Editing a helical minibinder against inorganic pyrophosphatase

The target was an inorganic pyrophosphatase from Actinomycetota, or possibly one domain of it: MPLDLHCLVEIPKGSRNRYVWDEDLQAIKLDRFLFSSVVYPTDYGFIPRTRGADGDPLDVMVCVSAPTFPGCMIGVKAIALLRTDGDKGQDDKVLCVPLEDPQWDQMEQLEDLPDQLRDEIAHFFSIYKQPEGLKATVNGWFSRDEALAVIDESRQRFTPR

The starting design was a minibinder of 68 residues: RTAFERLMEQQRQNFQVMEAYQQEQIAEARERGASEEEIEAKLRFFQQLAENQRAWQAEQTRAFLAAQ

Folding the sequences together gives this model.
């Protein structure tokens, strides 16, 4: 596995604030406040030096026991892929666990994720854009190998600015 | 070395990756002609990240000790 898989956190677990990495500023920016009473179920960010099919960096969800902070860099390993569709087409989100975290780093694959956590994550992404009138469809969970393939493809698409 | 110590060492290593990433971003910004104001803002943001990292590790240490 690549030794350099990292997440740059945009949104800490539990946040109702949506933060985004602004590529022009190269900094974290408050984008908007979520309208509903839901919160992000994981730390959420992206893998640096990637480009998804939708033109944005590849999204990452990191299982954490306590939230980190916007801009935090976390070394991770991928264990699964959540596939969604949005208004820009297919929107892949890689599920990761933090390296050396004893509460999480024993997990290797989708089947190791507790069912309730898996369902909570999928539910969040199926509903979180509804108050904004935006479409989001969760197509399902996929294996670690599919997540790794998406990561490799996204790294190949990336070009330095 | 304990699990807690390994976790804290991993996060120190993660910050080194962030440092390297920020140096690359600054170099790219200079190459595309970014203003000194833009460069200063990037450096100030990085300093804030370093402070946040120290605060996060201190809080994890307090929580770990409280659980002993």
């Amino acid at each position: 596995m690549p030794l350099d898989l990292h997440c740059l956190v945009e949104i800490p677990k539990g946040s109702r604030n949506r933060y985004v990495w602004d590529e022009d500023l190269q900094a974290i920016k408050l984008d908007r406040f979520l309208f509903s009473s839901v919160v992000y179920p994981t730390d959420y960010g992206f893998i640096p030096r990637t480009r998804g099919a939708d033109g944005d960096p590849l999204d990452v969800m990191v299982c954490v026991s306590a939230p980190t902070f916007p801009g935090c860099m976390i070394g991770v390993k991928a264990i699964a892929l959540l596939r969604t569709d949005g208004d820009k087409g297919q929107d892949d989100k890689v599920l990761c666990v933090p390296l050396e975290d004893p509460q999480w780093d024993q997990m290797e694959q989708l089947e190791d994720l507790p069912d309730q956590l898996r369902d909570e994550i999928a539910h969040f992404f199926s509903i979180y854009k509804q108050p904004e009138g935006l479409k989001a469809t969760v197509n399902g969970w996929f294996s670690r190998d599919e997540a790794l393939a998406v990561i490799d493809e996204s790294r190949q698409r990336f070009t330095p600015r | 070395r304990t699990a807690f110590e390994r976790l804290m060492e991993q996060q120190r290593q993660n910050f080194q990756v962030m440092e390297a990433y920020q140096q690359e971003q600054i170099a790219e910004a200079r190459e595309r002609g970014a203003s000194e104001e833009e460069i200063e803002a990037k450096l100030r943001f990085f300093q804030q990240l370093a402070e946040n990292q120290r605060a996060w590790q201190a809080e994890q240490t307090r929580a770990f000790l409280a659980a002993q």

The site centered on target strands bearing His6, Leu8, Trp21, Met73 and Ile74, bordered by loops carrying Phe69 and the charged Arg49 and Glu100. The binder laid two helices across this surface, the first running from target Glu100 past Met73 to Arg49, and the second returning from target Gln26 toward Phe69. All structures and effects on binding were computed with a model, not measured. The starting design served as the initial running best.

Step 1 put tyrosine in place of Lys42 and leucine in place of Gln53, and predicted affinity was much lower. On the second helix, the lysine had rested against target Gln26, while the glutamine had only grazed target Phe69. The variant could not be placed reliably on the target. Flexible polar side chains may suit these positions better, but neither edit was tested alone.

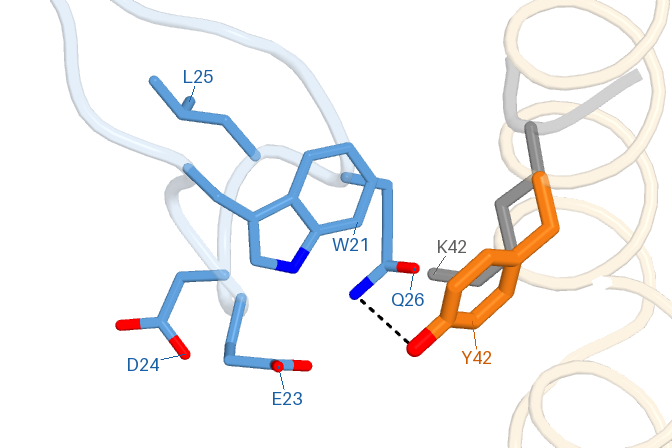
Tyrosine (orange) in place of binder Lys42 (gray), with target Asp24, Leu25 and Gln26 in blue. Here and below, any dashes link polar atoms that lie close in one sampled model; the discussion ignores those that don't recur across predictions.

With arginine in place of Val17, the variant of step 2 was predicted to bind far worse. The valine, midway along the first helix, had nestled against target His6 and Met73. No dependable binding arrangement emerged for arginine, whose long, charged side chain was probably a poor match for a space occupied by a compact hydrocarbon.

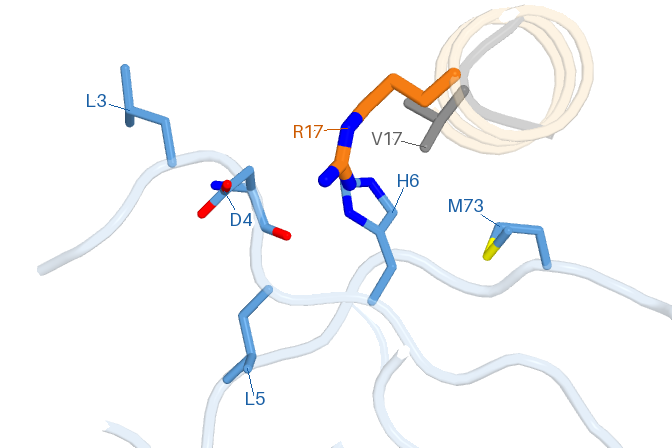
Arginine in place of binder Val17, overlaid on the earlier pose near target His6 and Met73.

Step 3, arginine in place of Asn14, was expected to reduce affinity sharply. One turn from binder Val17, the asparagine had lain against target Met73 and Ile74 and hydrogen-bonded to the backbone of Gly75. The variant's position was uncertain. A short amide can reach a nearby backbone neatly, whereas arginine would plausibly overshoot it.

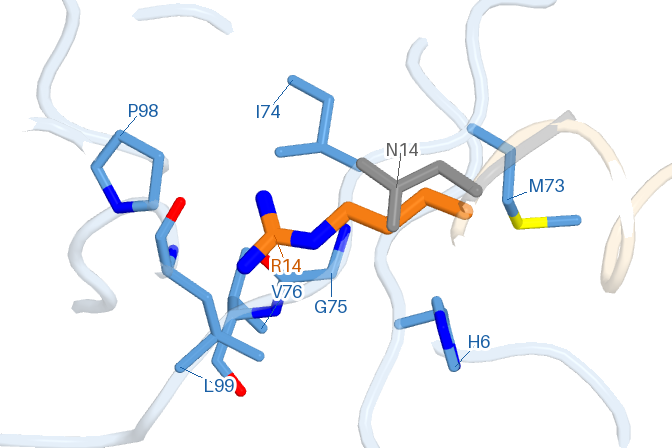
Arginine in place of binder Asn14, overlaid on the earlier pose near target Met73, Ile74 and Gly75.

In step 4, aspartate in place of Glu28 left predicted binding essentially unchanged. The glutamate, late in the first helix, had only brushed target Pro160 and Arg161, and the shorter aspartate made no lasting contact. There was apparently little to lose, and the edit was not kept.

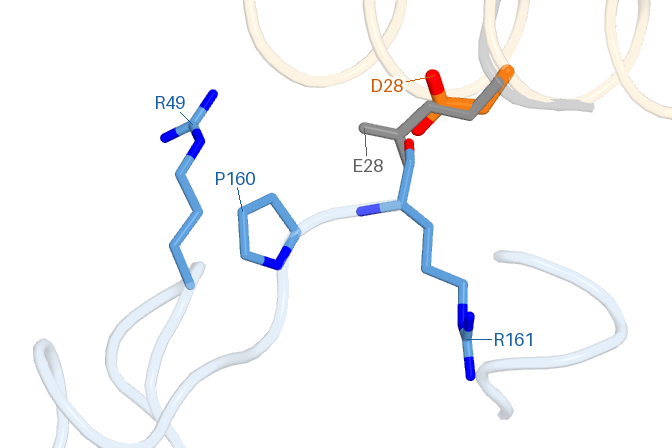
Aspartate in place of binder Glu28, with target Arg49, Pro160 and Arg161.

Valine in place of Tyr21, in step 5, greatly reduced predicted binding. From the first helix, the tyrosine had spanned target Leu8, Pro48 and Met73. The model found no convincing complex with valine, which suggested that hydrophobic character was insufficient here without the reach and broad face of a ring.

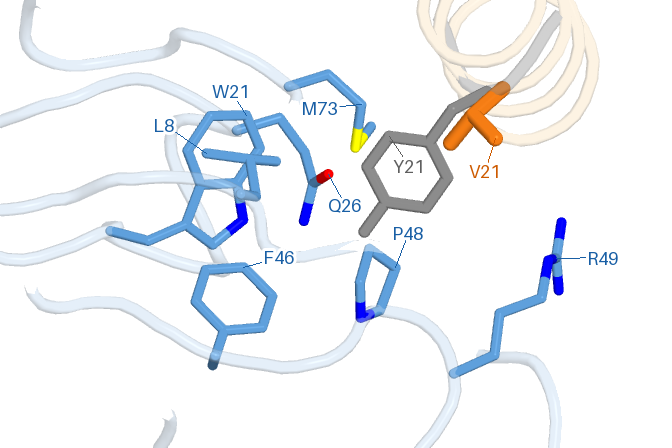
Valine in place of binder Tyr21, overlaid on the earlier pose near target Leu8, Pro48 and Met73.

Step 6 combined arginine in place of Asn14 with glutamate in place of Phe45, and the variant was predicted to bind much worse. Besides removing the asparagine that bonded to target Gly75, it put a charge where a second-helix ring had met target Trp21, Ala27 and Ile28. No reliable placement resulted. Since the arginine alone had already had that effect, the glutamate's share could not be judged.

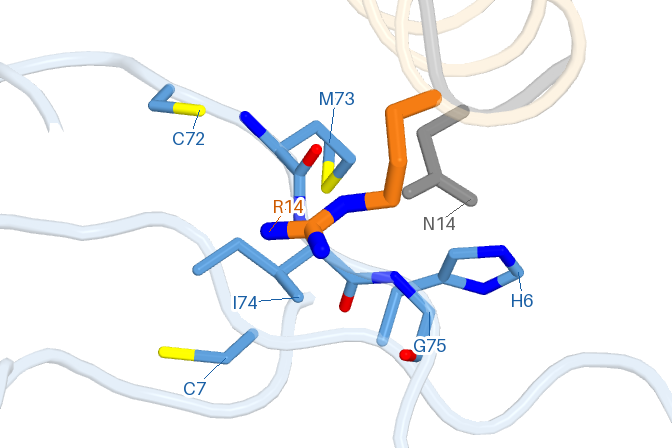
Arginine in place of binder Asn14 in the double variant, overlaid on the earlier pose near target His6, Met73 and Gly75.

Step 7 put alanine in place of Glu24, and predicted affinity was far lower. This first-helix glutamate had formed a salt bridge with target Arg49. Alanine has neither the charge nor the length for that pairing, and its loss may explain why the binder no longer had a well-defined position.

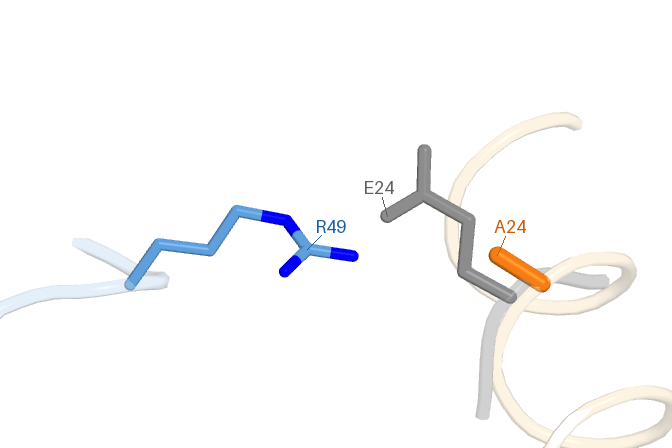
Alanine in place of binder Glu24, overlaid on the earlier pose beside target Arg49.

Phenylalanine in place of Arg6, the edit of step 8, was expected to reduce affinity greatly. Near the start of the first helix, the arginine had made a salt bridge with target Glu100. The new complex was too uncertain to interpret, but a neutral ring would likely be a poor partner for an acidic loop. The starting design remained the running best.

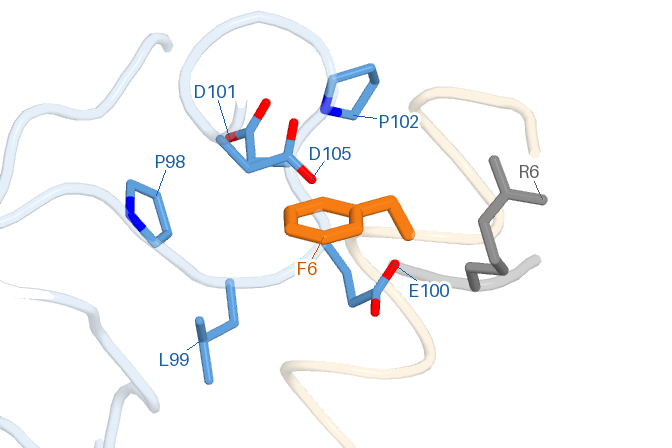
Phenylalanine in place of binder Arg6, overlaid on the earlier pose near target Glu100, Asp101 and Pro102.

Step 9 introduced glutamate in place of Gln13 and histidine in place of Phe46, and predicted binding was improved. Neither position, one on each helix, touched the target consistently before or after, so the contacts did not explain the gain. An indirect effect on the helices was possible, although it could not be assigned to either edit. Both were carried forward in the new running best.

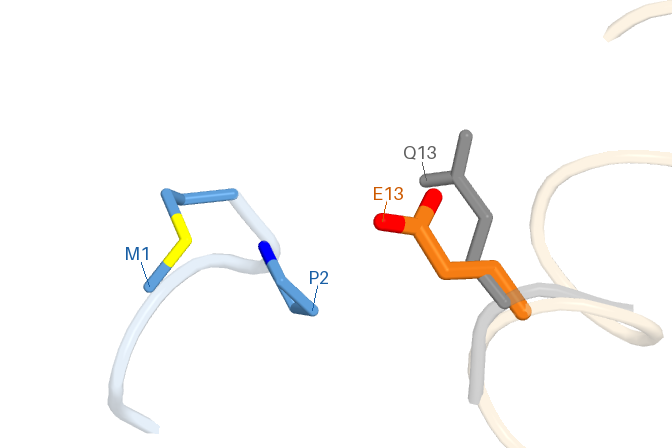
Glutamate in place of binder Gln13, with target Met1 and Pro2.

In step 10, leucine in place of Gln11 and aspartate in place of Glu24 gave much lower predicted affinity. The glutamine had hydrogen-bonded to the backbone of target Met73 and the glutamate had paired with target Arg49, but neither replacement held a contact. The binder shifted, separating its Leu7, Met18 and Phe45 from target Asp101, Leu8 and Trp21, respectively. Leucine's side chain cannot hydrogen-bond, and aspartate may have been too short for the salt bridge; either or both could have been responsible.

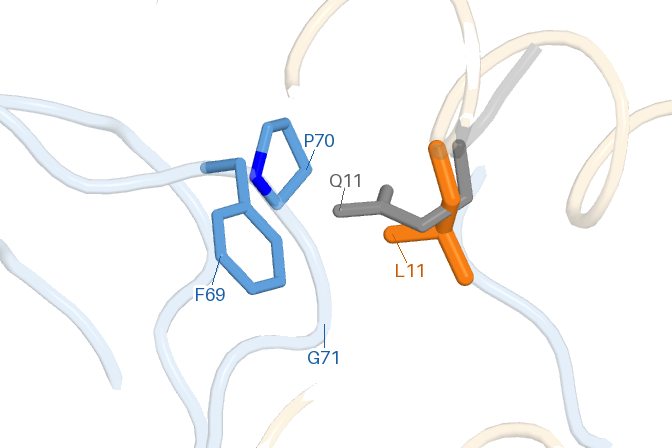
Leucine in place of binder Gln11, with the old binder overlaid on the new pose near target Phe69, Pro70 and Gly71.

Alanine in place of Val17, in step 11, strongly reduced predicted binding. Alanine still touched target His6 but no longer reached Met73. Binder Leu7, Gln11 and Met18 lost their respective contacts with target Asp101, Met73 and Leu8, while binder Arg6, Asn14 and Tyr21 gained contacts with target Glu100, His6 and Trp21. Together with step 2, this suggested that position 17 needed a nonpolar side chain large enough to reach the methionine yet still compact.

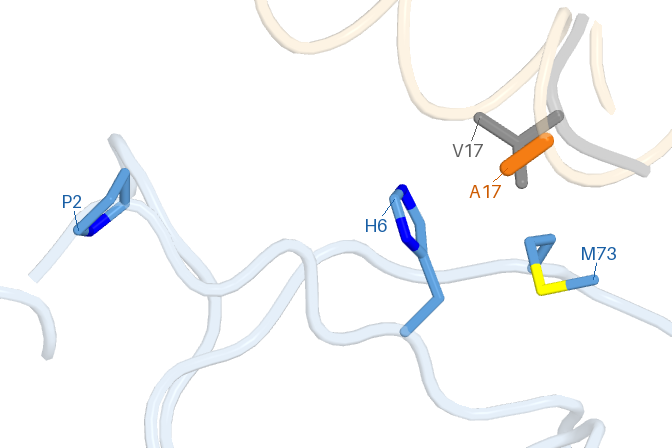
Alanine in place of binder Val17, with target Pro2, His6 and Met73.

Step 12 put valine in place of Glu24, and the variant was predicted to bind far worse. Valine could not replace the salt bridge to target Arg49, and no trustworthy complex emerged. Alanine, valine and, less conclusively, aspartate all pointed toward a need for both the charge and the reach of glutamate.

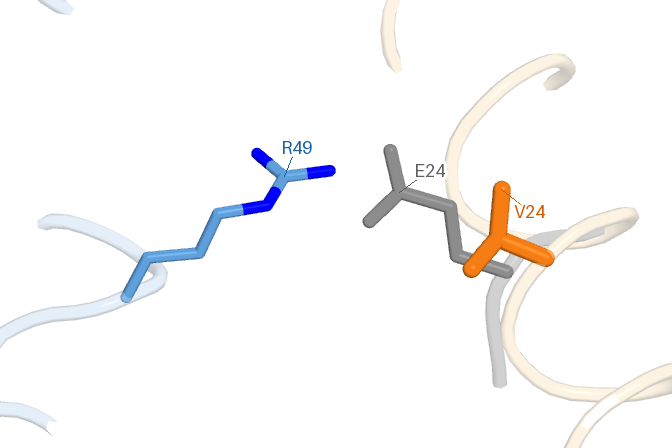
Valine in place of binder Glu24, overlaid on the earlier pose beside target Arg49.

With tyrosine in place of Phe45, in step 13, predicted affinity was higher. The phenylalanine had lain against target Ala27 and its neighbors Trp21 and Ile28. Tyrosine stayed against Ala27 and hydrogen-bonded to the backbone of Ile28, so the gain plausibly came from keeping a ring while offering a hydroxyl to a polar backbone group. Elsewhere, binder Arg6 added packing against target Glu100, and binder Glu13 came against target His6 and near the like-charged Asp4. Binder Leu7, Gln11 and Met18 lost the same contacts as in step 11, which made those losses an unlikely sole cause of that earlier decline. This variant became the running best.

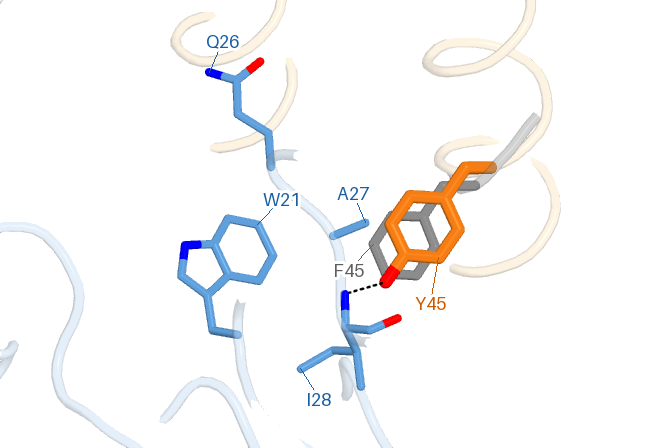
Tyrosine in place of binder Phe45, with target Trp21, Gln26, Ala27 and Ile28.

Step 14, methionine in place of Leu49, made little difference to predicted affinity. Both side chains only skimmed target Phe69, Pro70 and Gly71 from the second helix. Such a loose contact apparently accepted either of two similarly sized nonpolar residues, and leucine was retained.

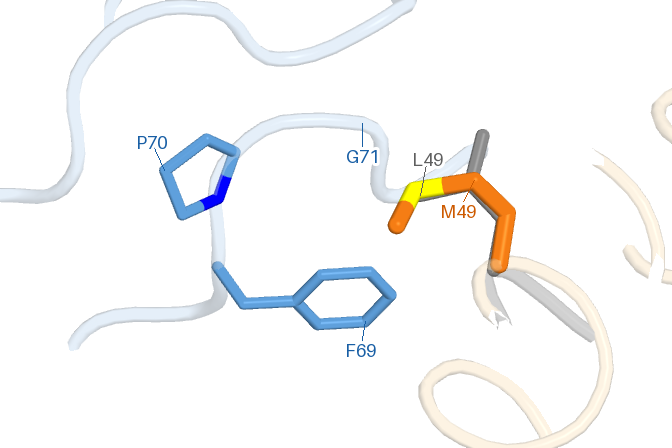
Methionine in place of binder Leu49, with target Phe69, Pro70 and Gly71.

Step 15 paired arginine in place of Glu13 with arginine in place of Trp56, and predicted binding was about the same. At binder position 13, a salt bridge with target Asp4 replaced the close approach of like charges, although contact with target His6 was lost. At position 56, on the second helix, arginine kept the tryptophan's contacts with target Thr68 and Phe69 but not Cys72 and Ile74. A gain may have offset a loss, or both edits may have mattered little. Neither was kept.

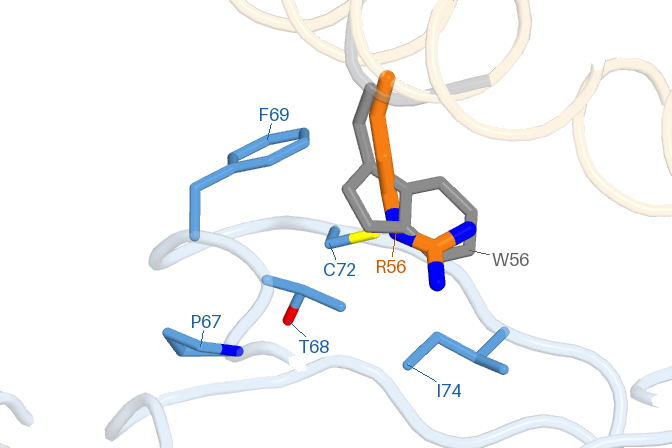
Arginine in place of binder Trp56, with target Thr68, Phe69, Cys72 and Ile74.

In step 16, alanine in place of Leu7 was expected to reduce affinity sharply. Both residues, early in the first helix, made only glancing contact with target Glu100, although binder Glu13 lost its proximity to target Asp4 and His6. These contacts did not account for so large an effect. Leucine may have supported the binder's own fold, and it was retained.

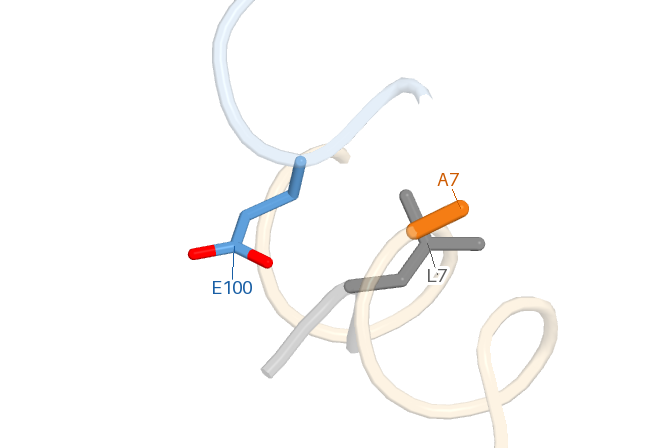
Alanine in place of binder Leu7, with target Glu100.

The best design overall came from step 13, carried Glu13, Tyr45 and His46, and was predicted to bind far better than the starting design: RTAFERLMEQQRENFQVMEAYQQEQIAEARERGASEEEIEAKLRYHQQLAENQRAWQAEQTRAFLAAQ

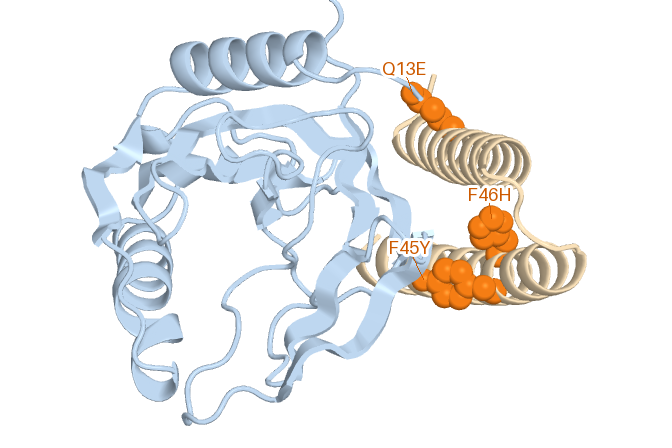
The final complex, with the target pale blue, the binder pale orange, and the changed binder side chains Glu13, Tyr45 and His46 as orange spheres.

For this target, the predictions favored a first helix with a closely fitted center and a salt bridge on either side. At the center, they favored a short amide at binder position 14 for target His6 and the Gly75 backbone, a compact nonpolar side chain at 17 for target Met73, and a large ring at 21 across target Leu8, Trp21, Pro48 and Met73. On the flanks, they favored arginine at 6 for target Glu100 and glutamate at 24 for target Arg49. On the second helix, tyrosine at 45 was preferred to phenylalanine, probably for its bond to the target backbone. Binder Lys42, Gln53 and Trp56 also contacted the target in the confidently modelled final complex, though none was edited alone.

The predictions tolerated conservative edits at binder positions 28 and 49, and favored keeping Leu7 and the pair Glu13 and His46 for reasons the contacts left open. They argued against arginine at 14 or 17, smaller side chains at 7, 17 or 21, and removal of the charge at 6 or 24.